Editing a minibinder against a bacterial peroxiredoxin

The target is a peroxiredoxin (alkyl hydroperoxide reductase subunit C) from Micrococcaceae.

Target sequence: MAETPALRDAHGTGWPWPPVAPGERAVWLVFLPGAFTPVCTGELEWLGALAEELAADGVGVRVVSCDAAPVLREVAERMRLPGACVMLSDFWPHGAAARACGLLDEATGRPRRVSVLLDADGAERARVAPSTPGGARTPQDHRDAVARLA

Starting binder: SLEEIGERFEEIMERLFEIVIRLRRRFRRLAASSGSGGEEAVEEVDRIFLRIVEAFHEIDYRFFRLYEALQ

In silico complex, binder last:
């Protein structure tokens, strides 16, 4: 039986599934294989600014990984992520949110590097993945997907 | 019960991560206050911390797979 996601933010506060806040028309779930790795650092450098930009358009950004909340707090502080860029822990039940999106790599227990756009009702509207294996996502691909929600 | 064991494991792992993070912060401060070579020392602390986090991820995931299999 699939486990229900139990996402907690960097301070340990529980978030609903799907993690859409009141007033948001959609939310990006930005899955990371591991938030504290050098590879993910490059994406985190622009995710903060993207989250602030999209918040003005009623679109939330949730950065999701299987790291425990204390690790996410350390990453968020180190990267100086704005409040608009919320890190959520998919630590326990392990990878339940990633699994719900079909994005948990079962061999490694790590989410794939894919972003999922959910509307306010939790329906999936788009995905963004790197254009090359091992590559990074771009902020523009996220903007383009949001523009298509219209 | 198995559910209680799973919850206890989650609590223990979060406490361990909190301890590791506190130690990382202390070591980084000491390394950063070193004279010549402080930047390199900070990078080494960060590499060690990353190795610890990766090891705990493997342990956590193996425990979860066992937990899942016993349900």
């Amino acid at each position: 039986m699939a486990e229900t996601p139990a996402l907690r933010d960097a301070h340990g506060t529980g978030w609903p599934w799907p993690p859409v806040a009141p007033g948001e028309r959609a939310v990006w779930l930005v899955f990371l294989p591991g938030a504290f790795t050098p590879v993910c650092t490059g994406e985190l450098e622009w995710l903060g600014a993207l989250a602030e930009e999209l918040a003005a358009d009623g679109v939330g950004v949730r950065v999701v990984s299987c790291d425990a909340a204390p690790v996410l707090r350390e990453v968020a502080e180190r990267m100086r992520l704005p409040g608009a860029c919320v890190m959520l822990s998919d630590f326990w039940p392990h990878g339940a949110a990633a699994r719900a999106c079909g994005l948990l790599d079962e061999a490694t227990g790590r989410p794939r590097r894919v972003s999922v756009l959910l509307d306010a009702d939790g329906a999936e509207r788009a995905r963004v993945a790197p254009s090359t294996p091992g590559g990074a996502r771009t902020p523009q691909d996220h903007r383009d997907a949001v523009a298509r929600l219209a | 019960s198995l559910e209680e064991i799973g919850e206890r494991f989650e609590e223990i792992m979060e406490r361990l991560f909190e301890i590791v993070i506190r130690l990382r912060r202390r070591f980084r401060r000491l390394a950063a206050s070193s004279g010549s070579g402080g930047e390199e020392a900070v990078e080494e602390v960060d590499r060690i911390f990353l190795r610890i986090v990766e090891a705990f991820h493997e342990i956590d995931y193996r425990f979860f797979r066992l937990y899942e299999a016993l349900q």

Every structure and every binding outcome below is computed, not measured, so read each one as a prediction.

The first variant changes three binder residues: Gly6→Tyr, Glu18→Val and Asp60→Tyr. In the starting design, Gly6 on helix 1 only grazes the target's Trp92. Glu18, further along that helix, lies against Pro70 and forms a salt bridge with Arg73. Asp60 on helix 2 touches Phe91 and hydrogen-bonds to His94. The interface after these edits is predicted to be far less stable, so the starting design remains the running best. Tyr6 does settle on Trp92, and Tyr60 reaches His94 and the backbone of Phe91, but Val18 keeps only Pro70. A likely factor is lost polar pairing, since valine cannot answer Arg73's charge, though the three edits can't be separated.

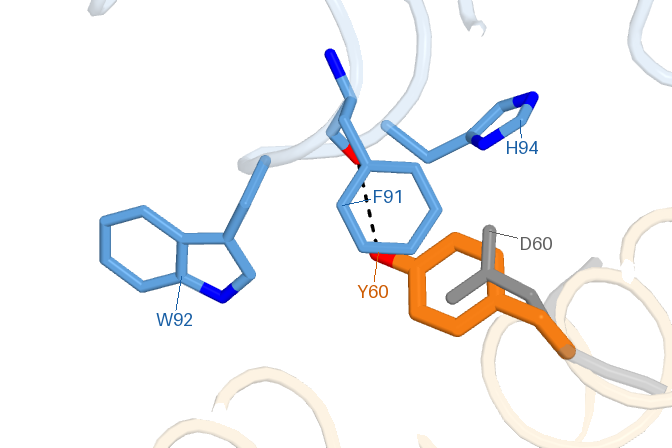
Close-up of Asp60→Tyr beside the target's Phe91, Trp92 and His94, with the old side chain in gray, the new one in orange and the target's residues in blue. Each close-up shows one of several predicted models, with close polar atoms joined by dashes; a bond that most other predictions lack is treated as absent in the text.

The next variant combines Gly6→Asp, Glu14→Lys and Glu18→Lys, all on helix 1 of the binder. Glu14 sits one turn before Glu18 and has only slight contact with the target's Ala68 and Pro70. Glu18 again holds Arg73. This variant is predicted to lose a great deal of affinity, and the running best stands. The whole binder shifts: both new lysines now pair with the target's Glu106, and Lys18 also ends up near Arg99, while the binder's Phe9 and Phe63 come away from Trp92. One plausible reason is that a lysine at 18 would face Arg73 with like charge in the original pose.

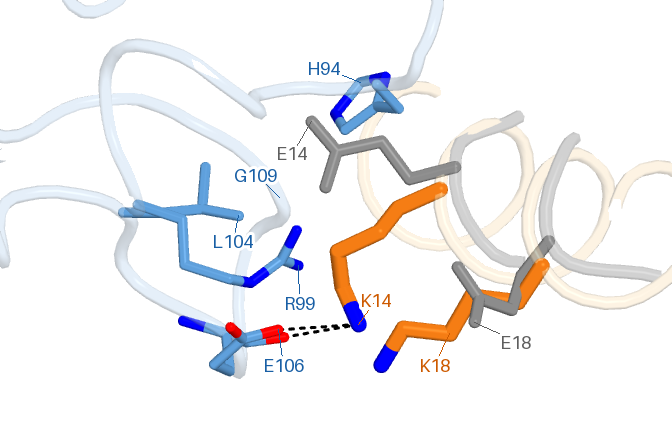
Close-up of Glu14→Lys and Glu18→Lys, with the old binder laid onto the new pose, beside the target's His94, Arg99, Leu104, Glu106 and Gly109.

Ile21→Val is a small trim in the middle of helix 1. Ile21 nestles against the target's Pro70, Val71 and Glu74. Modelled in complex with the target, the variant is seemingly no different as a binder, and it is not carried forward. Val21 still covers Val71 and Glu74 but gives up Pro70. Valine is only slightly smaller and just as nonpolar, which probably explains the small effect.

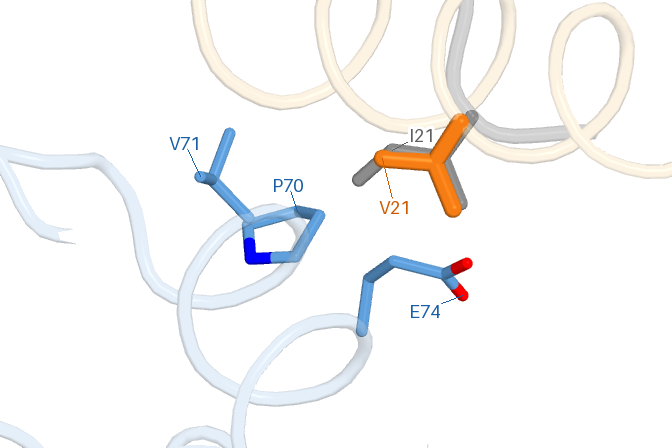
Close-up of Ile21→Val beside the target's Pro70, Val71 and Glu74.

Glu68→Met lies near the end of helix 2, where the binder's Glu68 forms a salt bridge with the target's Arg99. With this edit, the predicted affinity stays where it was, and the running best is kept. Met68 rests on the target's Glu3 instead. The salt bridge to Arg99 therefore seems to be worth little here, perhaps because charge pairs at an exposed edge compete with water.

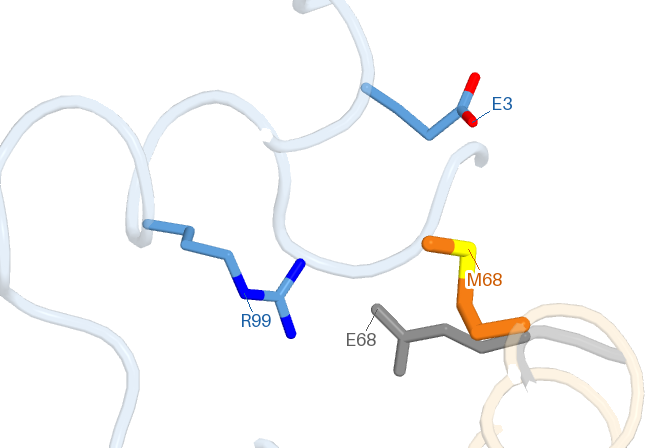
Close-up of Glu68→Met beside the target's Glu3 and Arg99.

Arg25→Phe removes a positive charge from helix 1. Arg25 lies along the target's Glu74 and forms salt bridges with both Glu74 and Glu77. Here is the computed call: binding is down, and the edit is dropped. Phe25 finds no lasting contact with the target. An uncharged ring has nothing to offer two acidic side chains, which is the likely reason.

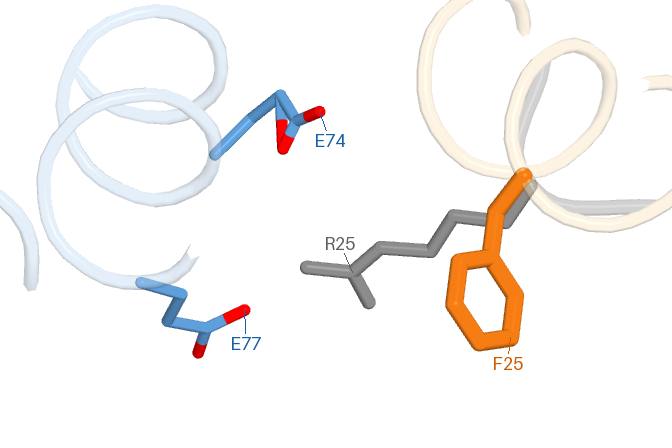
Close-up of Arg25→Phe beside the target's Glu74 and Glu77.

Tyr61→Gln is on helix 2. Tyr61 spreads over the target's His94, Thr108 and Gly109, and hydrogen-bonds to Glu106, both to its side chain and to its backbone. The interface with glutamine there is predicted to be less stable, and the running best does not change. Gln61 keeps the bond to Glu106's backbone and touches His94 and Gly109, but loses Thr108 and the Glu106 side chain. The loss of the broad aromatic surface may be what hurts.

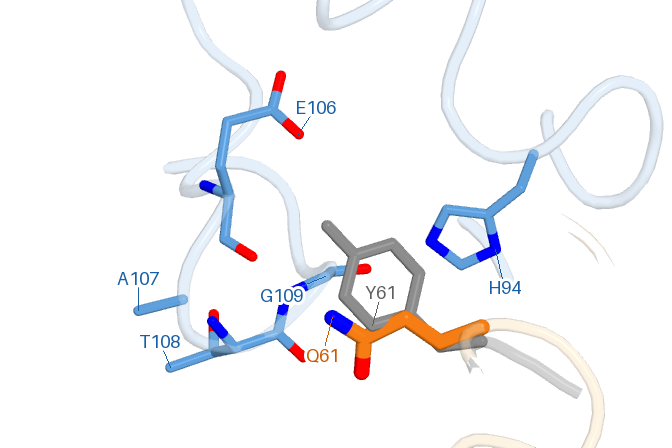
Close-up of Tyr61→Gln beside the target's His94, Glu106, Ala107, Thr108 and Gly109.

Phe64→Tyr adds a hydroxyl to a helix 2 ring that sits on the target's Trp92, Pro93 and His94. The variant is expected to keep the affinity of the running best, which it does not replace. Tyr64 holds the same three neighbors and gains no hydrogen bond, while the binder's Asp60 loses its bond to His94. The ring is preserved, and that is probably why little changes.

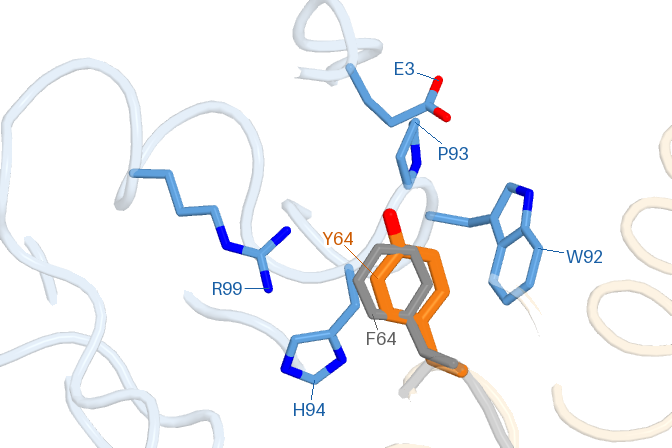
Close-up of Phe64→Tyr beside the target's Glu3, Trp92, Pro93, His94 and Arg99.

Now three edits together: Glu18→Ile, Arg25→His and Tyr61→Gln. The old residues are the binder's partner for Arg73, its partner for Glu74 and Glu77, and the ring over His94, Thr108 and Gly109. In the model this variant is seemingly a weaker binder, and it goes no further. Ile18 keeps Pro70 but not Arg73, His25 keeps only a hydrogen bond to Glu74, and Gln61 holds Gly109 and the backbone of Glu106. Weakened charge pairing is a fair suspicion, but Tyr61→Gln was already predicted to cost binding by itself, so the other two edits can't be judged.

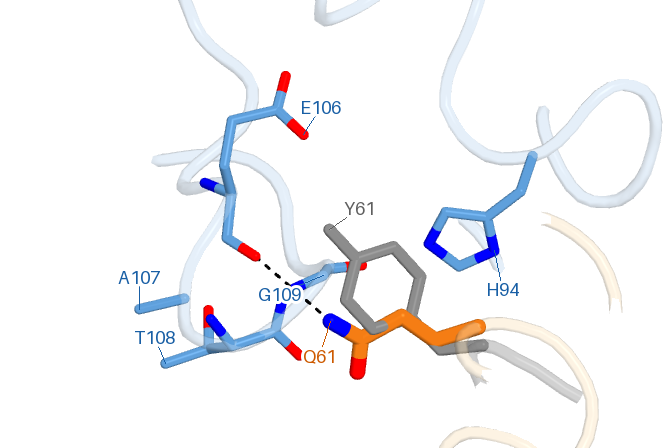
Close-up of Tyr61→Gln in the variant that also carries Glu18→Ile and Arg25→His, beside the target's His94, Glu106, Ala107, Thr108 and Gly109.

Phe9→Thr replaces an aromatic residue near the start of helix 1 that lies against the target's Trp92. With threonine, the predicted affinity stays where it was, and the running best is retained. Thr9 makes no steady contact, and the binder's Phe63 also leaves Trp92. The contacts alone would suggest a loss, so they don't explain this result.

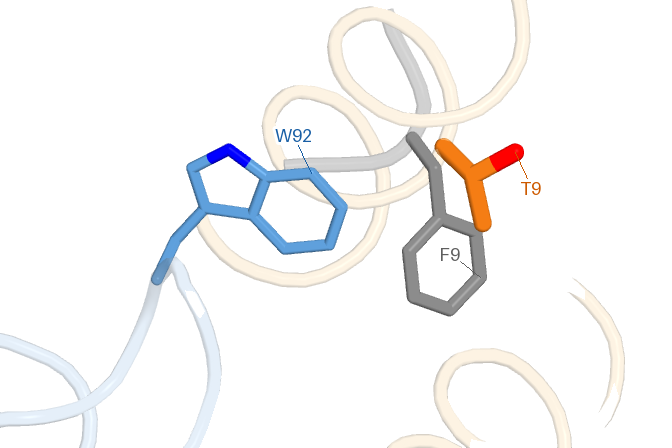
Close-up of Phe9→Thr beside the target's Trp92.

Tyr61→Phe strips just the hydroxyl from the ring that covers the target's His94, Thr108 and Gly109, and with it the means to hydrogen-bond to Glu106. The computed call is that binding is flat, so the edit is not adopted. Phe61 keeps all three packing neighbors and loses both bonds to Glu106. Set beside the glutamine variant, this suggests that the ring matters more than the hydroxyl.

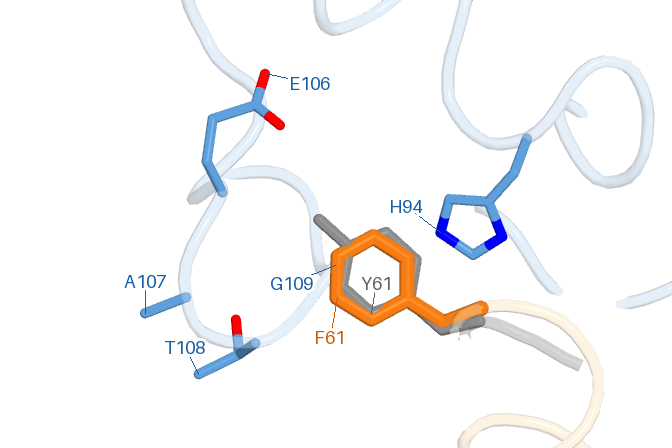
Close-up of Tyr61→Phe beside the target's His94, Glu106, Ala107, Thr108 and Gly109.

The next variant brings in three tyrosines: Glu18→Tyr, Val53→Tyr and Arg65→Tyr. Glu18 pairs with Arg73, while Val53 and Arg65, both on helix 2, have only faint contact with the target's Asp67 and Glu106. The resulting interface is predicted to be less stable, leaving the running best in place. Tyr18 stays on Pro70 without the salt bridge, Tyr53 reaches Phe36, and Tyr65 touches nothing steadily. Losing the charge opposite Arg73 may contribute, but the edits were made together.

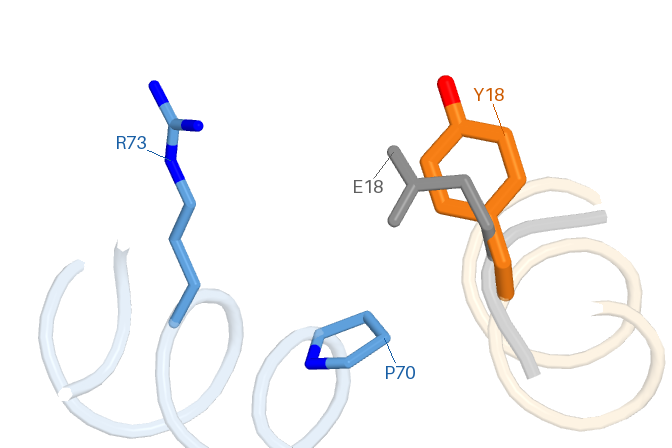
Close-up of Glu18→Tyr beside the target's Pro70 and Arg73.

Phe49→Met, Leu50→Thr and Phe64→Leu all fall on helix 2. Phe49 has no steady contact with the target, Leu50 sits on Phe36, and Phe64 covers Trp92, Pro93 and His94. This variant is predicted to lose affinity, and it is set aside. Met49 and Thr50 only brush Phe36, and Leu64 drops Pro93. Less nonpolar surface at 50 and 64 is a reasonable guess at the cause, with no way to divide the blame.

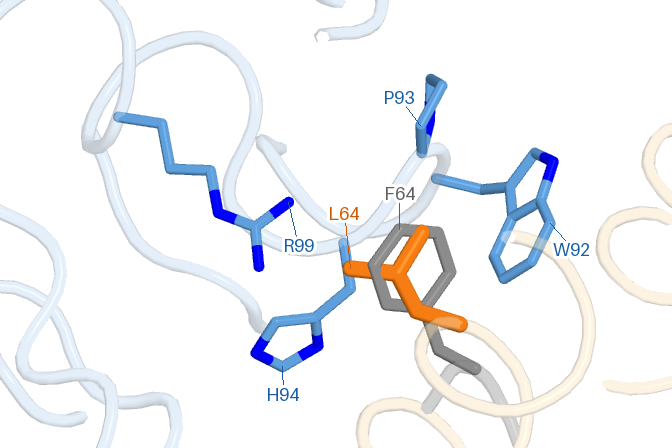
Close-up of Phe64→Leu beside the target's Trp92, Pro93, His94 and Arg99.

Met13→Phe is on helix 1, where Met13 lies against the target's Phe91. The modelled complex is seemingly no different in binding, and the running best holds. Phe13 makes the same contact. One nonpolar side chain appears to serve as well as another here.

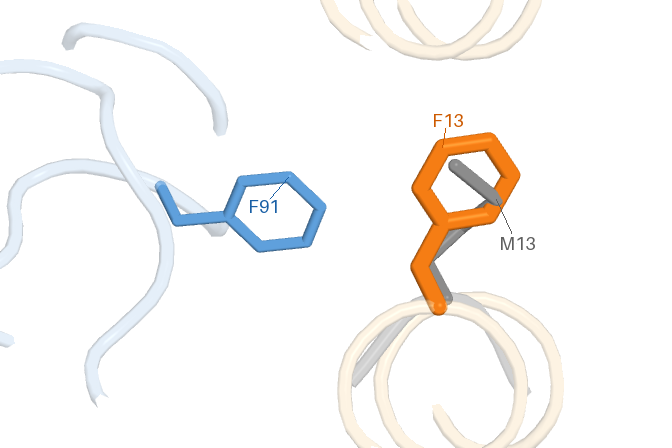
Close-up of Met13→Phe beside the target's Phe91.

Tyr61→Arg returns to the position over the target's His94, Thr108 and Gly109, this time with a long, charged side chain. With this edit the predicted affinity falls, and it is not kept. Arg61 hydrogen-bonds to the backbone of Ala107 and still touches Thr108 and Gly109, but it gives up His94 and both bonds to Glu106. As with glutamine, the missing ring is the probable reason.

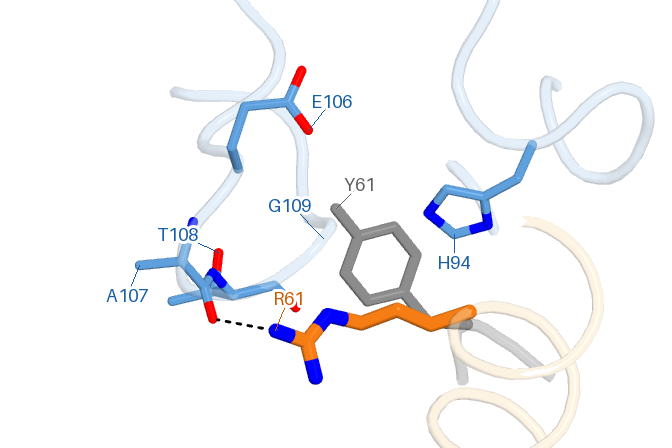
Close-up of Tyr61→Arg beside the target's His94, Glu106, Ala107, Thr108 and Gly109.

Phe9→His, Phe17→Ala and Glu68→Lys come as a set. Phe9 lies on the target's Trp92, Phe17 on helix 1 covers Ala68, Pro70, Val71 and Phe91, and Glu68 pairs with Arg99. The computed call for the set is that binding is up, and this variant becomes the running best. His9 stays on Trp92, Ala17 keeps only Pro70, and Lys68 forms a salt bridge with Glu3. The new charge pair may help, but the gain belongs to the set, and the contacts don't show which edit earns it.

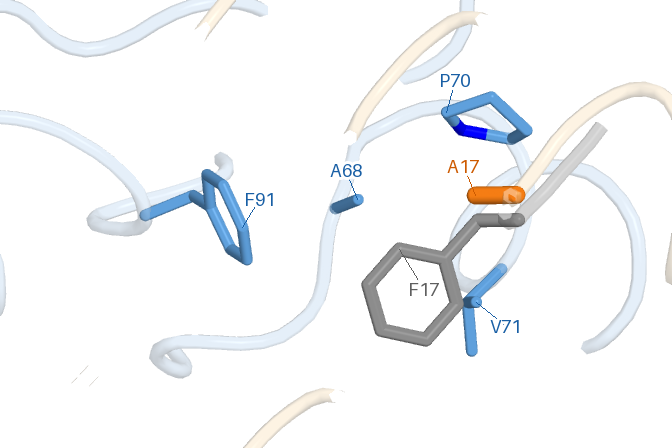
Close-up of Phe17→Ala beside the target's Ala68, Pro70, Val71 and Phe91.

Arg24→Tyr is made on that new background. Arg24, on helix 1, forms a salt bridge with the target's Glu74 but also sits close to Arg78, a like charge. With tyrosine, the interface is predicted to be more stable, and the edit is carried forward. Tyr24 lies against both Glu74 and Arg78 and hydrogen-bonds to Arg78. Swapping a repulsive neighbor for a polar, aromatic one is the likely benefit.

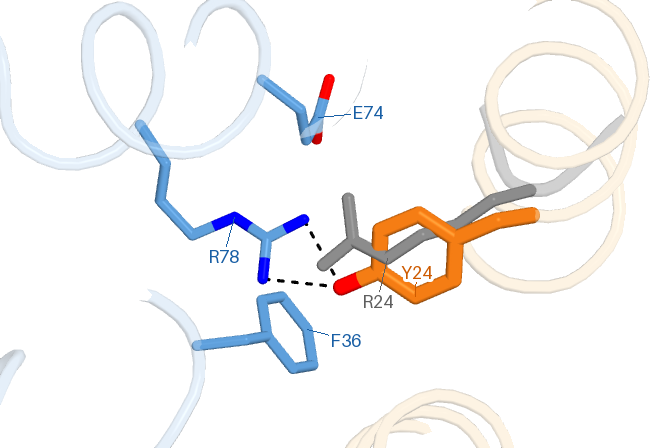
Close-up of Arg24→Tyr beside the target's Phe36, Glu74 and Arg78.

Phe49→Met now appears alone. In the current running best, the binder's Phe49 does touch the target's Phe36. The variant is predicted to gain affinity, and it becomes the running best. Met49 keeps the contact with Phe36, and the binder's Val53 now reaches Phe36 too. Methionine's flexible nonpolar chain may leave room for both.

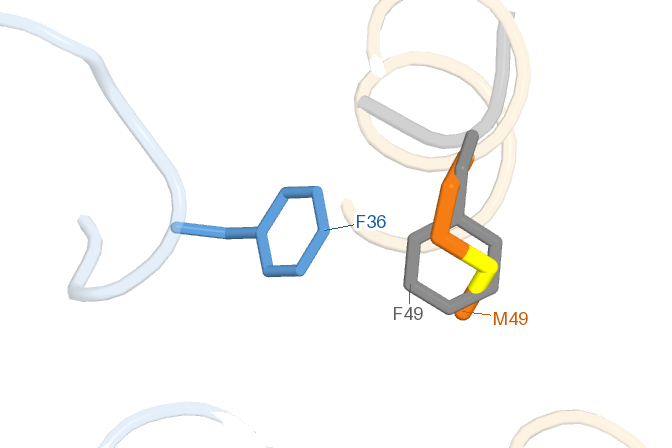
Close-up of Phe49→Met beside the target's Phe36.

That last variant is the overall best. It carries Phe9→His, Phe17→Ala, Arg24→Tyr, Phe49→Met and Glu68→Lys, and is predicted to bind far better than the starting design.

Final binder: SLEEIGERHEEIMERLAEIVIRLYRRFRRLAASSGSGGEEAVEEVDRIMLRIVEAFHEIDYRFFRLYKALQ

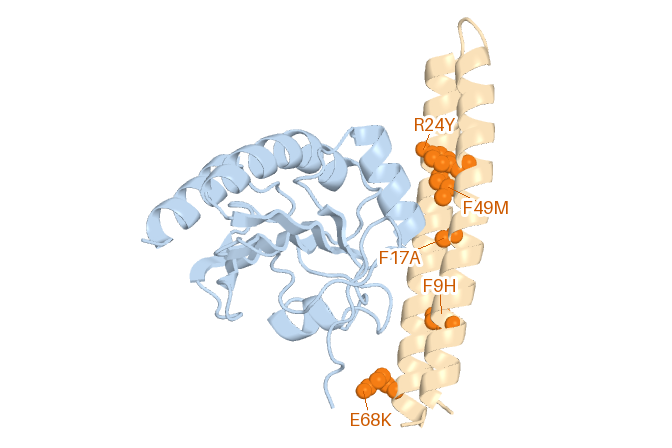
The whole final complex, with the target in pale blue, the binder in pale orange, and the side chains that differ from the start shown as orange spheres.

What does this target want from a binder? The predictions favor matching its charges on helix 1. Arg25 faces Glu74 and Glu77, and losing its charge alone is costly. Glu18 faces Arg73, and every variant without it fares worse, though always alongside other edits. Position 24, near both Glu74 and Arg78, favors tyrosine over arginine.

On helix 2, position 61 wants an aromatic ring over His94, Thr108 and Gly109: phenylalanine matches tyrosine, while glutamine and arginine do not. Position 64 accepts either phenylalanine or tyrosine against Trp92, Pro93 and His94; leucine was tried only in a losing set. Near Phe36, methionine at 49 is favored in the final background, and a nonpolar residue at 50 looks sensible but was never tested alone.

Some positions are forgiving. Valine serves at 21, phenylalanine at 13, and even threonine at 9. Position 68 tolerates methionine, and its lysine, close to Glu3, arrived in a winning set whose credit can't be divided. The things to avoid are uncharged side chains opposite Glu74 and Glu77, positive charge facing Arg73 or Arg78, and the loss of the ring at 61.